Engineer: The target is a cyanobacterial DUF4440 domain-containing protein, and the site asks a binder to cover hydrophobic beta strands while accommodating the polar and charged groups around them.

The target sequence is MNSVMIETIRNFSKRWNEMSATKNLSGMVALYATDTLWLPPNDARSIGTIAVRETYERLFQAQNISLVHTTDNIMVSKLGDMATEIGAYELSMDTPQGEFKDKGKYFFLLIKVDGEWKIAADMFNSDKPVLEQRS

The starting minibinder is MAFIDLLNSKEKEDFLIAIAVGYRYFRDRGNSKQDALDVFDEQIGRDPEARSALRRAFQLYANGEEEEGSRVLRNYFIFRR

Backbone model:
């Protein structure tokens, strides 16, 4: 396993968290490949960054929004140009009904495009049962 | 416990689609099927039957038989496992 490449992916994940913490919409969307596969919970999958932008635009407008990833595992291809990452997320924000909290897991498929890592697929799902996810 | 084992059936369907997309990137970049298998190995449980199912699906994808490859994966990961 190439430990330098694993650390490079950990640094990518830190940058993802930085874009989230600073509510940097353009910086966040730039981490996604132009043909990224978006796999949200309980909703239709999509291709491209439109759904990505719409999702983070709404999230970053929420009061006291906090969304953080913690990396659990990274696998890197032998050629060093593709990787997979799994981890956990924690989400909280204020709503008119009070504080909303959620925890779940995510999967990134990562590809190197022109020397930069991009998210080619983003899948995430709450750890709550599906029935509990309805509001 | 492998990542795929934490997923319900709908989530498994989405994950299998992500695997197919991942294979397409490997193929288009000239990576071997073995390298594609290795990148997903941890997430599918590192057992011989899981790897065999994935290898069969990747071969079918390489031959342009995408629906049959997807059926192989669903039959193993959703209906048998």
């Amino acid at each position: 396993m190439n430990s330098v490449m694993i650390e490079t992916i950990r640094n990518f994940s830190k940058r993802w968290n930085e874009m989230s913490a600073t509510k940097n919409l353009s910086g966040m969307v730039a981490l996604y490949a132009t043909d990224t596969l978006w796999l949200p919970p309980n909703d239709a999958r999509s291709i491209g960054t439109i759904a990505v932008r719409e999702t983070y635009e709404r999230l970053f407008q929420a009061q006291n929004i906090s969304l953080v990833h913690t990396t659990d595992n990274i696998m890197v291809s032998k050629l060093g140009d593709m990787a997979t990452e799994i981890g956990a997320y924690e989400l909280s924000m204020d709503t008119p009904q009070g504080e909303f909290k959620d925890k779940g897991k995510y999967f990134f498929l990562l590809i190197k495009v022109d020397g930069e890592w991009k998210i080619a697929a983003d899948m995430f799902n709450s750890d709550k049962p599906v029935l509990e996810q309805r509001s | 416990m492998a990542f795929i084992d934490l997923l319900n059936s709908k989530e498994k369907e989405d994950f299998l689609i992500a695997i197919a997309v991942g294979y397409r990137y490997f193929r288009d970049r000239g990576n071997s099927k073995q390298d594609a298998l290795d990148v997903f190995d941890e997430q599918i449980g590192r057992d011989p039957e899981a790897r065999s199912a994935l290898r069969r699906a990747f071969q079918l994808y390489a031959n342009g038989e995408e629906e049959e490859g997807s059926r192989v994966l669903r039959n193993y990961f959703i209906f048998r496992r």

How do they meet?

Analyst: The binder lays its opening loop and first two helices across the strands. All structures are computed, and each substitution's effect is inferred from how the predicted interface scores, not measured.

Engineer: What does changing aspartate 14 to arginine do, in the binder's first helix?

Analyst: That design scores below the parent sequence, meaning the best so far. Asp14 rests against the target's Leu39 and Met123. Arginine keeps Met123 and hydrogen-bonds to the target backbone at Pro40 and Asp43, but loses Leu39. Its positive charge may sit poorly near the target's Arg45.

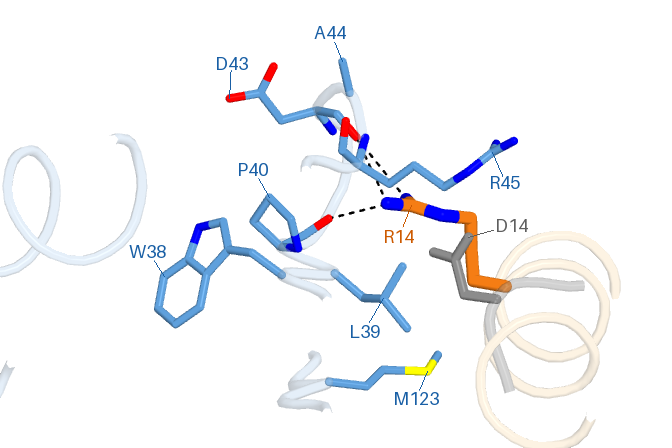
Aspartate 14 (gray) to arginine (orange), with target residues including Leu39, Arg45 and Met123 in blue. These views use one predicted model apiece and draw its polar contacts as dashes; the discussion ignores those that don't recur across predictions.

Engineer: And phenylalanine 15 to leucine, next door?

Analyst: It scores above the parent sequence and is carried forward. Both side chains touch the target's Phe107 and Met123, but the smaller leucine may let the helix settle differently. Binder Lys10 gains hydrogen bonds to the target backbone at Pro40 and Asp43, and binder Phe40 trades the target's Phe107 for Leu109. A contact with target Leu37 and a hydrogen bond to target Thr84 are lost.

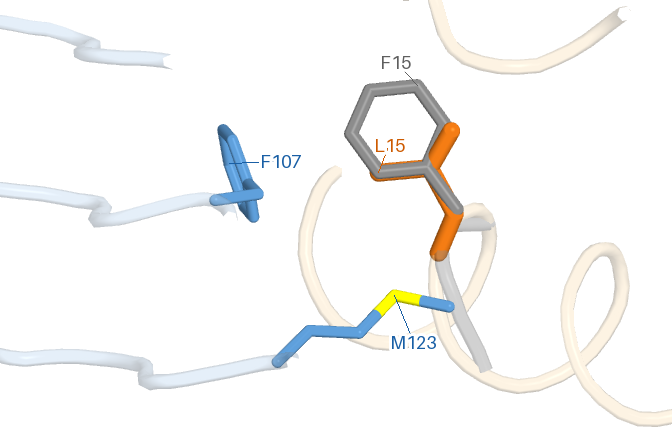
Phenylalanine 15 to leucine, beside the target's Phe107 and Met123.

Engineer: What about valine 39 to isoleucine, in the second helix?

Analyst: The two score about level, so valine stays. Both touch the target's Met75 and Thr84 and make a backbone hydrogen bond to the latter. Isoleucine exchanges the target's Val76 for Ser77, Met82 and Ala83, so its extra carbon seems to fit without helping.

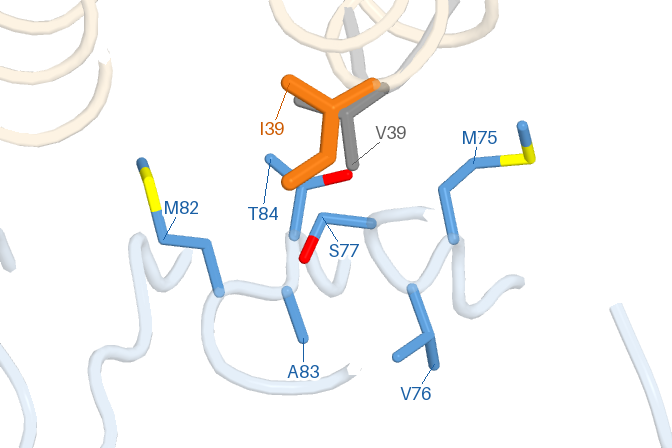
Valine 39 to isoleucine, with the target's Met75, Met82 and Thr84.

Engineer: Back in the first helix, how does glycine 22 to aspartate fare?

Analyst: It scores far below the parent sequence. Gly22 just grazes the target's Met82 and Leu109, and with aspartate the binder cannot be placed reliably. Burying a charge there could be costly, as could the added bulk.

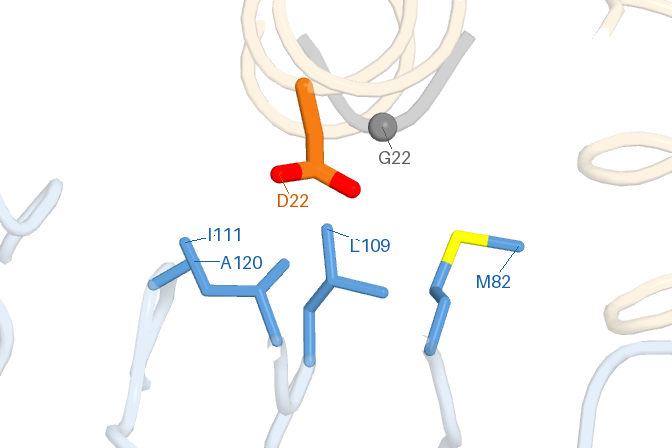
Glycine 22 to aspartate, near the target's Met82, Leu109 and Ile111.

Engineer: And glycine 22 to valine?

Analyst: This also scores far below, again with no dependable binding geometry. Valine is uncharged and hydrophobic, so lack of room is the likelier common cause. Glycine probably lets the helix lie close to the strands.

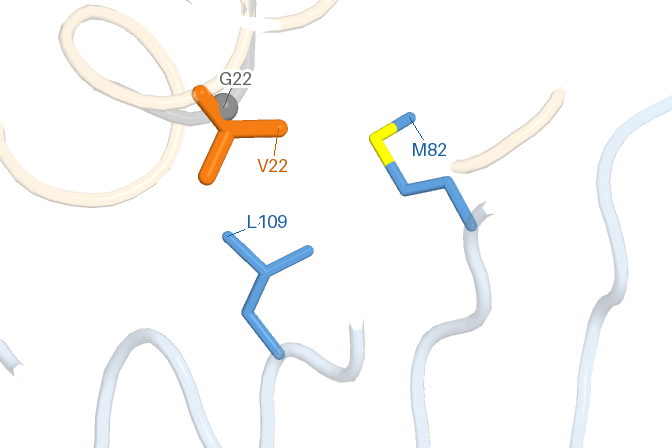
Glycine 22 to valine, near the target's Met82 and Leu109.

Engineer: One turn earlier, what comes of alanine 18 to aspartate?

Analyst: The design scores far below the parent sequence. Ala18 lightly touches the target's Leu37, Leu39, Phe107, Leu109 and Ala121, while aspartate leaves the binder's placement uncertain. A carboxylate would presumably shed water in that hydrophobic patch without finding a polar partner.

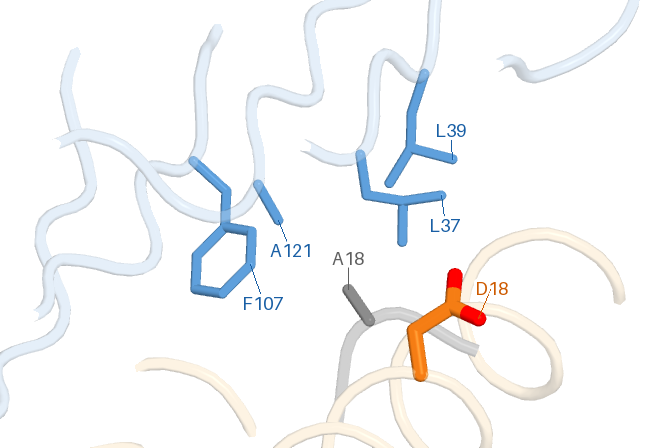
Alanine 18 to aspartate, overlaid on the earlier design's pose among the target's Leu37, Leu39, Phe107 and Ala121.

Engineer: In the opening loop, what about leucine 7 to phenylalanine?

Analyst: Phenylalanine scores far below leucine. It keeps the contact with the target's Met123 and adds Lys105, while binder Gln43 reaches target Ile86. Those contacts don't explain the drop.

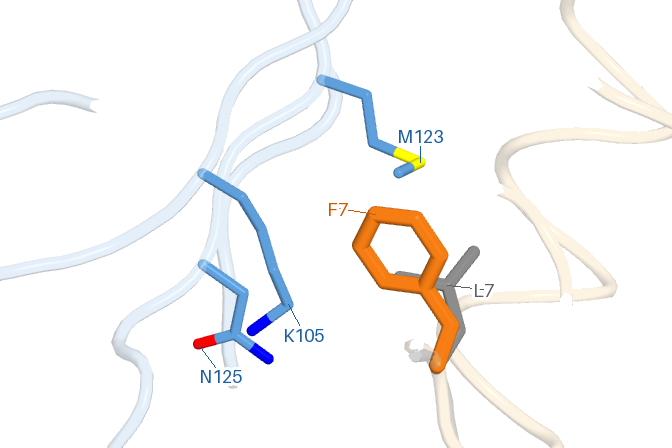
Leucine 7 to phenylalanine, with the target's Lys105, Met123 and Asn125.

Engineer: And leucine 7 to isoleucine?

Analyst: It scores below the parent sequence. Isoleucine still meets the target's Met123, but binder Asp14, Tyr25 and Glu42 lose contact with target Met123, Ala120 and Met75, respectively. Both replacements are hydrophobic, which suggests that leucine's particular shape matters.

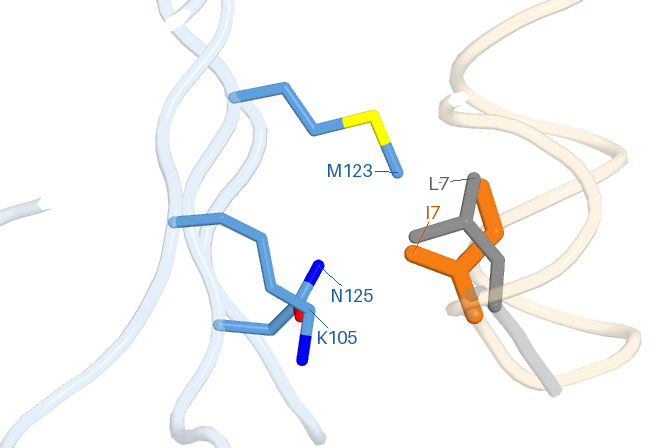
Leucine 7 to isoleucine, with the target's Lys105, Met123 and Asn125.

Engineer: What happens with phenylalanine 26 to methionine, late in the first helix?

Analyst: This design scores above the parent sequence and takes its place. Methionine keeps the ring's contacts with the target's Ser77 and Met82, and binder Val39 and Phe40 now reach Met82 too. A flexible chain may let its neighbours close in. The gain comes although binder Tyr25 loses its hydrogen bond to target Asp35, and binder Arg29 its salt bridge to target Asp81.

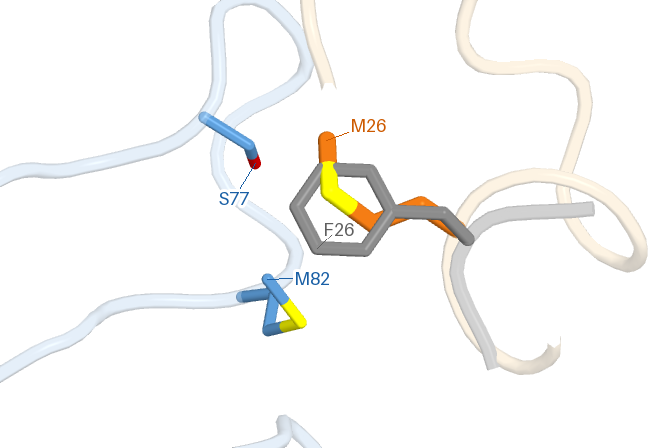
Phenylalanine 26 to methionine, beside the target's Ser77 and Met82.

Engineer: How about glutamine 43 to histidine, in the second helix?

Analyst: Histidine scores below glutamine. Both lie against the target's Thr84 and Phe107, and histidine adds a hydrogen bond to Thr84. However, binder Asp14 loses a salt bridge with target Arg45, and binder Val39 leaves target Met75 and Val76. Those losses may outweigh the new bond.

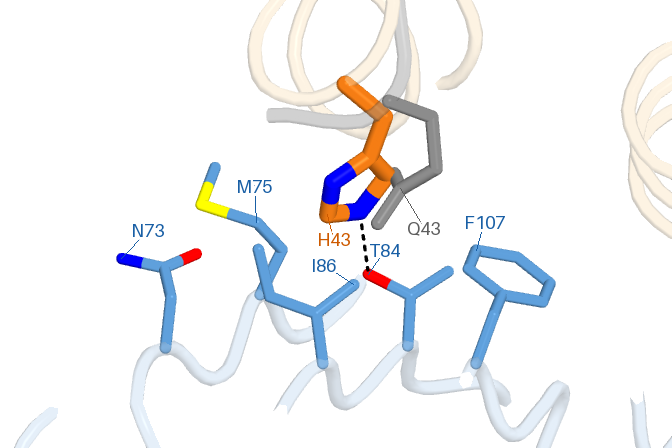
Glutamine 43 to histidine, with the target's Met75, Thr84 and Phe107.

Engineer: At the binder's amino terminus, what does methionine 1 to glutamine do?

Analyst: It scores far below the parent sequence. Neither residue touches the target consistently. Elsewhere, binder Glu11 loses target Met123, binder Phe3 gains it, and binder Val39 changes partners, but none of this clearly explains so large a fall.

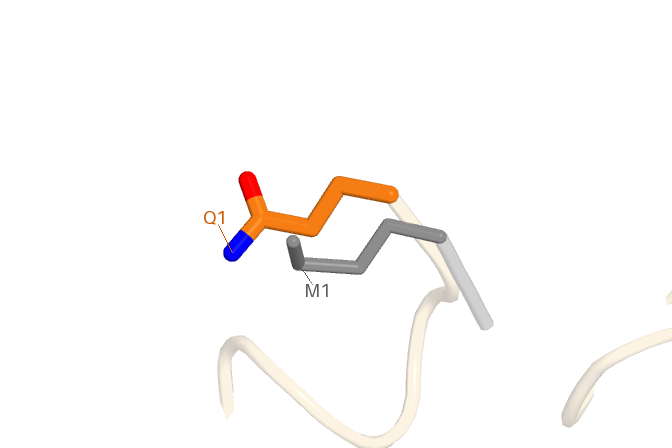
Methionine 1 to glutamine, with no target residue near enough to draw.

Engineer: And glutamate 11 to phenylalanine, in the first helix?

Analyst: The result scores far below the parent sequence. Glu11 touches the target's Met123 and hydrogen-bonds to its Asn125. The ring meets target Pro41 and Asn125, but gives up Met123 and cannot make that bond, which probably accounts for some of the cost.

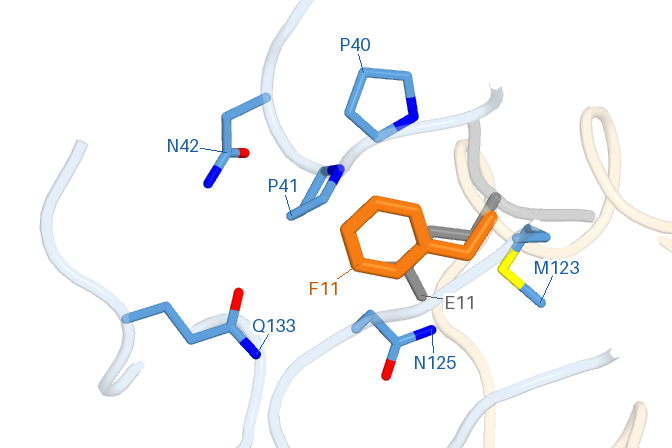
Glutamate 11 to phenylalanine, near the target's Pro41, Met123 and Asn125.

Engineer: What about serine 9 to proline, where that helix begins?

Analyst: It scores about the same, and serine is retained. Neither makes a lasting target contact, and a helix's first turn often tolerates proline because it needs no backbone amide hydrogen there.

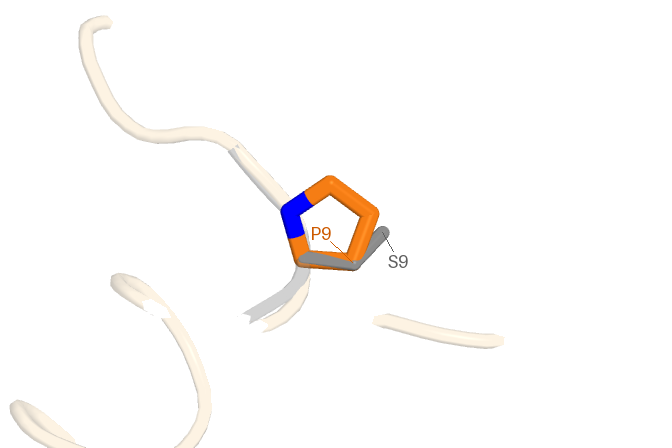
Serine 9 to proline, with no target residue within drawing range.

Engineer: Midway along that helix, how does valine 21 to leucine do?

Analyst: Leucine scores roughly level with valine and isn't adopted. It turns a light touch on the target's Leu37 and Leu109 into fuller packing, so there appears to be room, but little to gain by filling it.

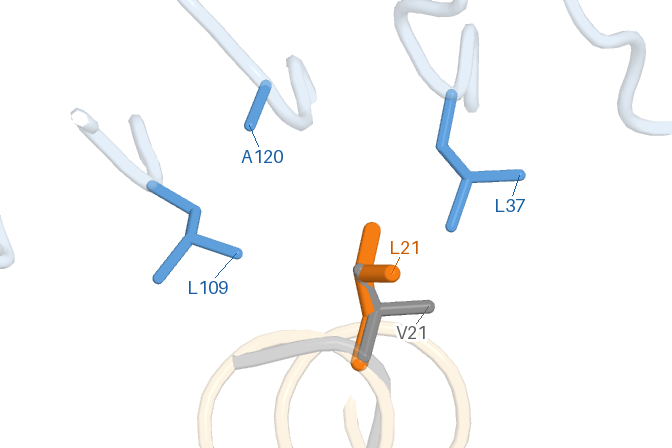
Valine 21 to leucine, with the target's Leu37, Leu109 and Ala120.

Engineer: And arginine 71 to glutamine, in the fourth helix?

Analyst: The design scores on a par with the parent sequence, which stands. Neither side chain steadily engages the target, so this charge probably matters little to the interface.

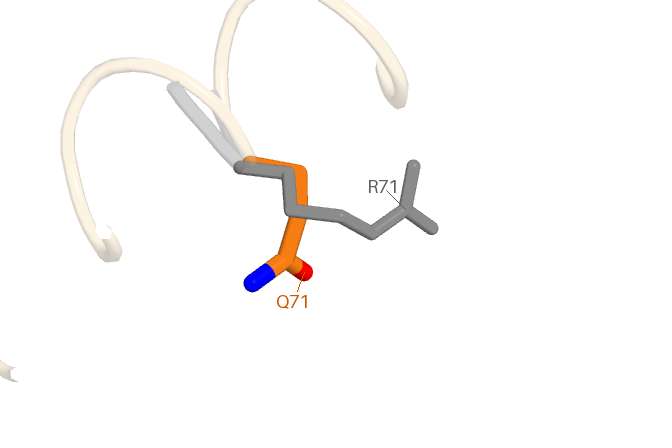
Arginine 71 to glutamine, with no target residue close enough to show.

Engineer: What does isoleucine 17 to valine do, in the first helix?

Analyst: They score about alike, so isoleucine remains. Ile17 leans on the target's Arg45, whereas valine only brushes that residue and Leu37. Binder Asp14 gains packing against Arg45, perhaps compensating.

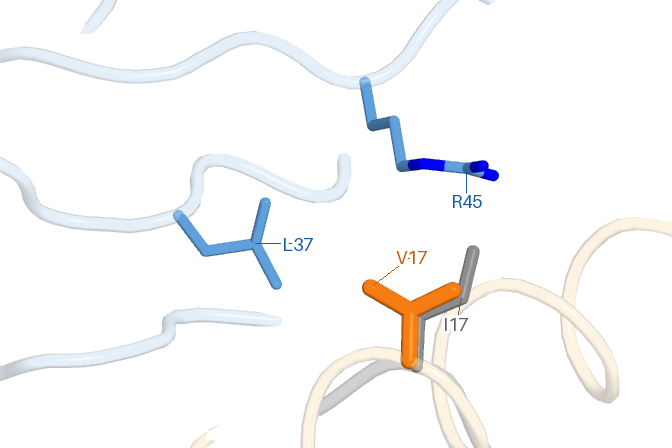
Isoleucine 17 to valine, beside the target's Leu37 and Arg45.

Engineer: Which design is best overall?

Analyst: The one combining phenylalanine 15 to leucine with phenylalanine 26 to methionine. It scores far above the start, and its interface is confidently predicted.

Its sequence is MAFIDLLNSKEKEDLLIAIAVGYRYMRDRGNSKQDALDVFDEQIGRDPEARSALRRAFQLYANGEEEEGSRVLRNYFIFRR

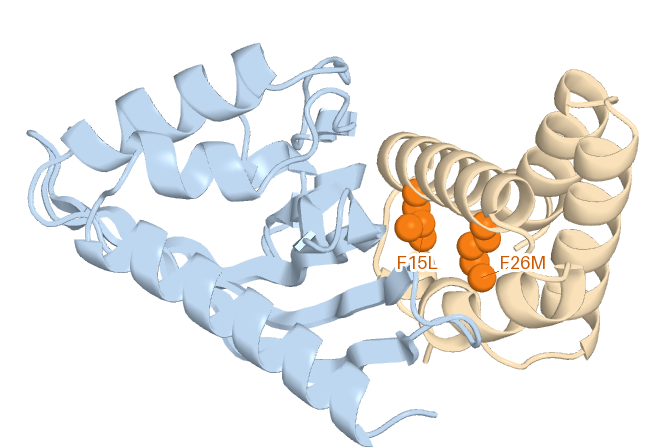
The final complex, with the target pale blue, the binder pale orange and the substituted side chains as orange spheres.

Engineer: So what does this target want from a binder?

Analyst: The predictions favor hydrophobic side chains over the strands. Binder Phe3, Leu7 and Leu15 cover the region around the target's Phe107 and Met123, while binder Tyr25, Met26, Val39 and Phe40 surround its Met82. Leucine at 7 and 15 and methionine at 26 are each preferred to phenylalanine.

Polar partners border that core. Binder Lys10 hydrogen-bonds to a target loop's backbone and binder Glu11 to target Asn125, while binder Asp14 and Asp35 form salt bridges with the target's Arg45 and Lys78.

On the binder, the predictions also favor keeping Gly22, Ala18, Gln43 and, for unclear reasons, Met1. They argue against bulk at 22, negative charge at 18, arginine at 14, isoleucine at 7 and phenylalanine at 11. Extra packing at 21 or 39 brings no clear predicted benefit.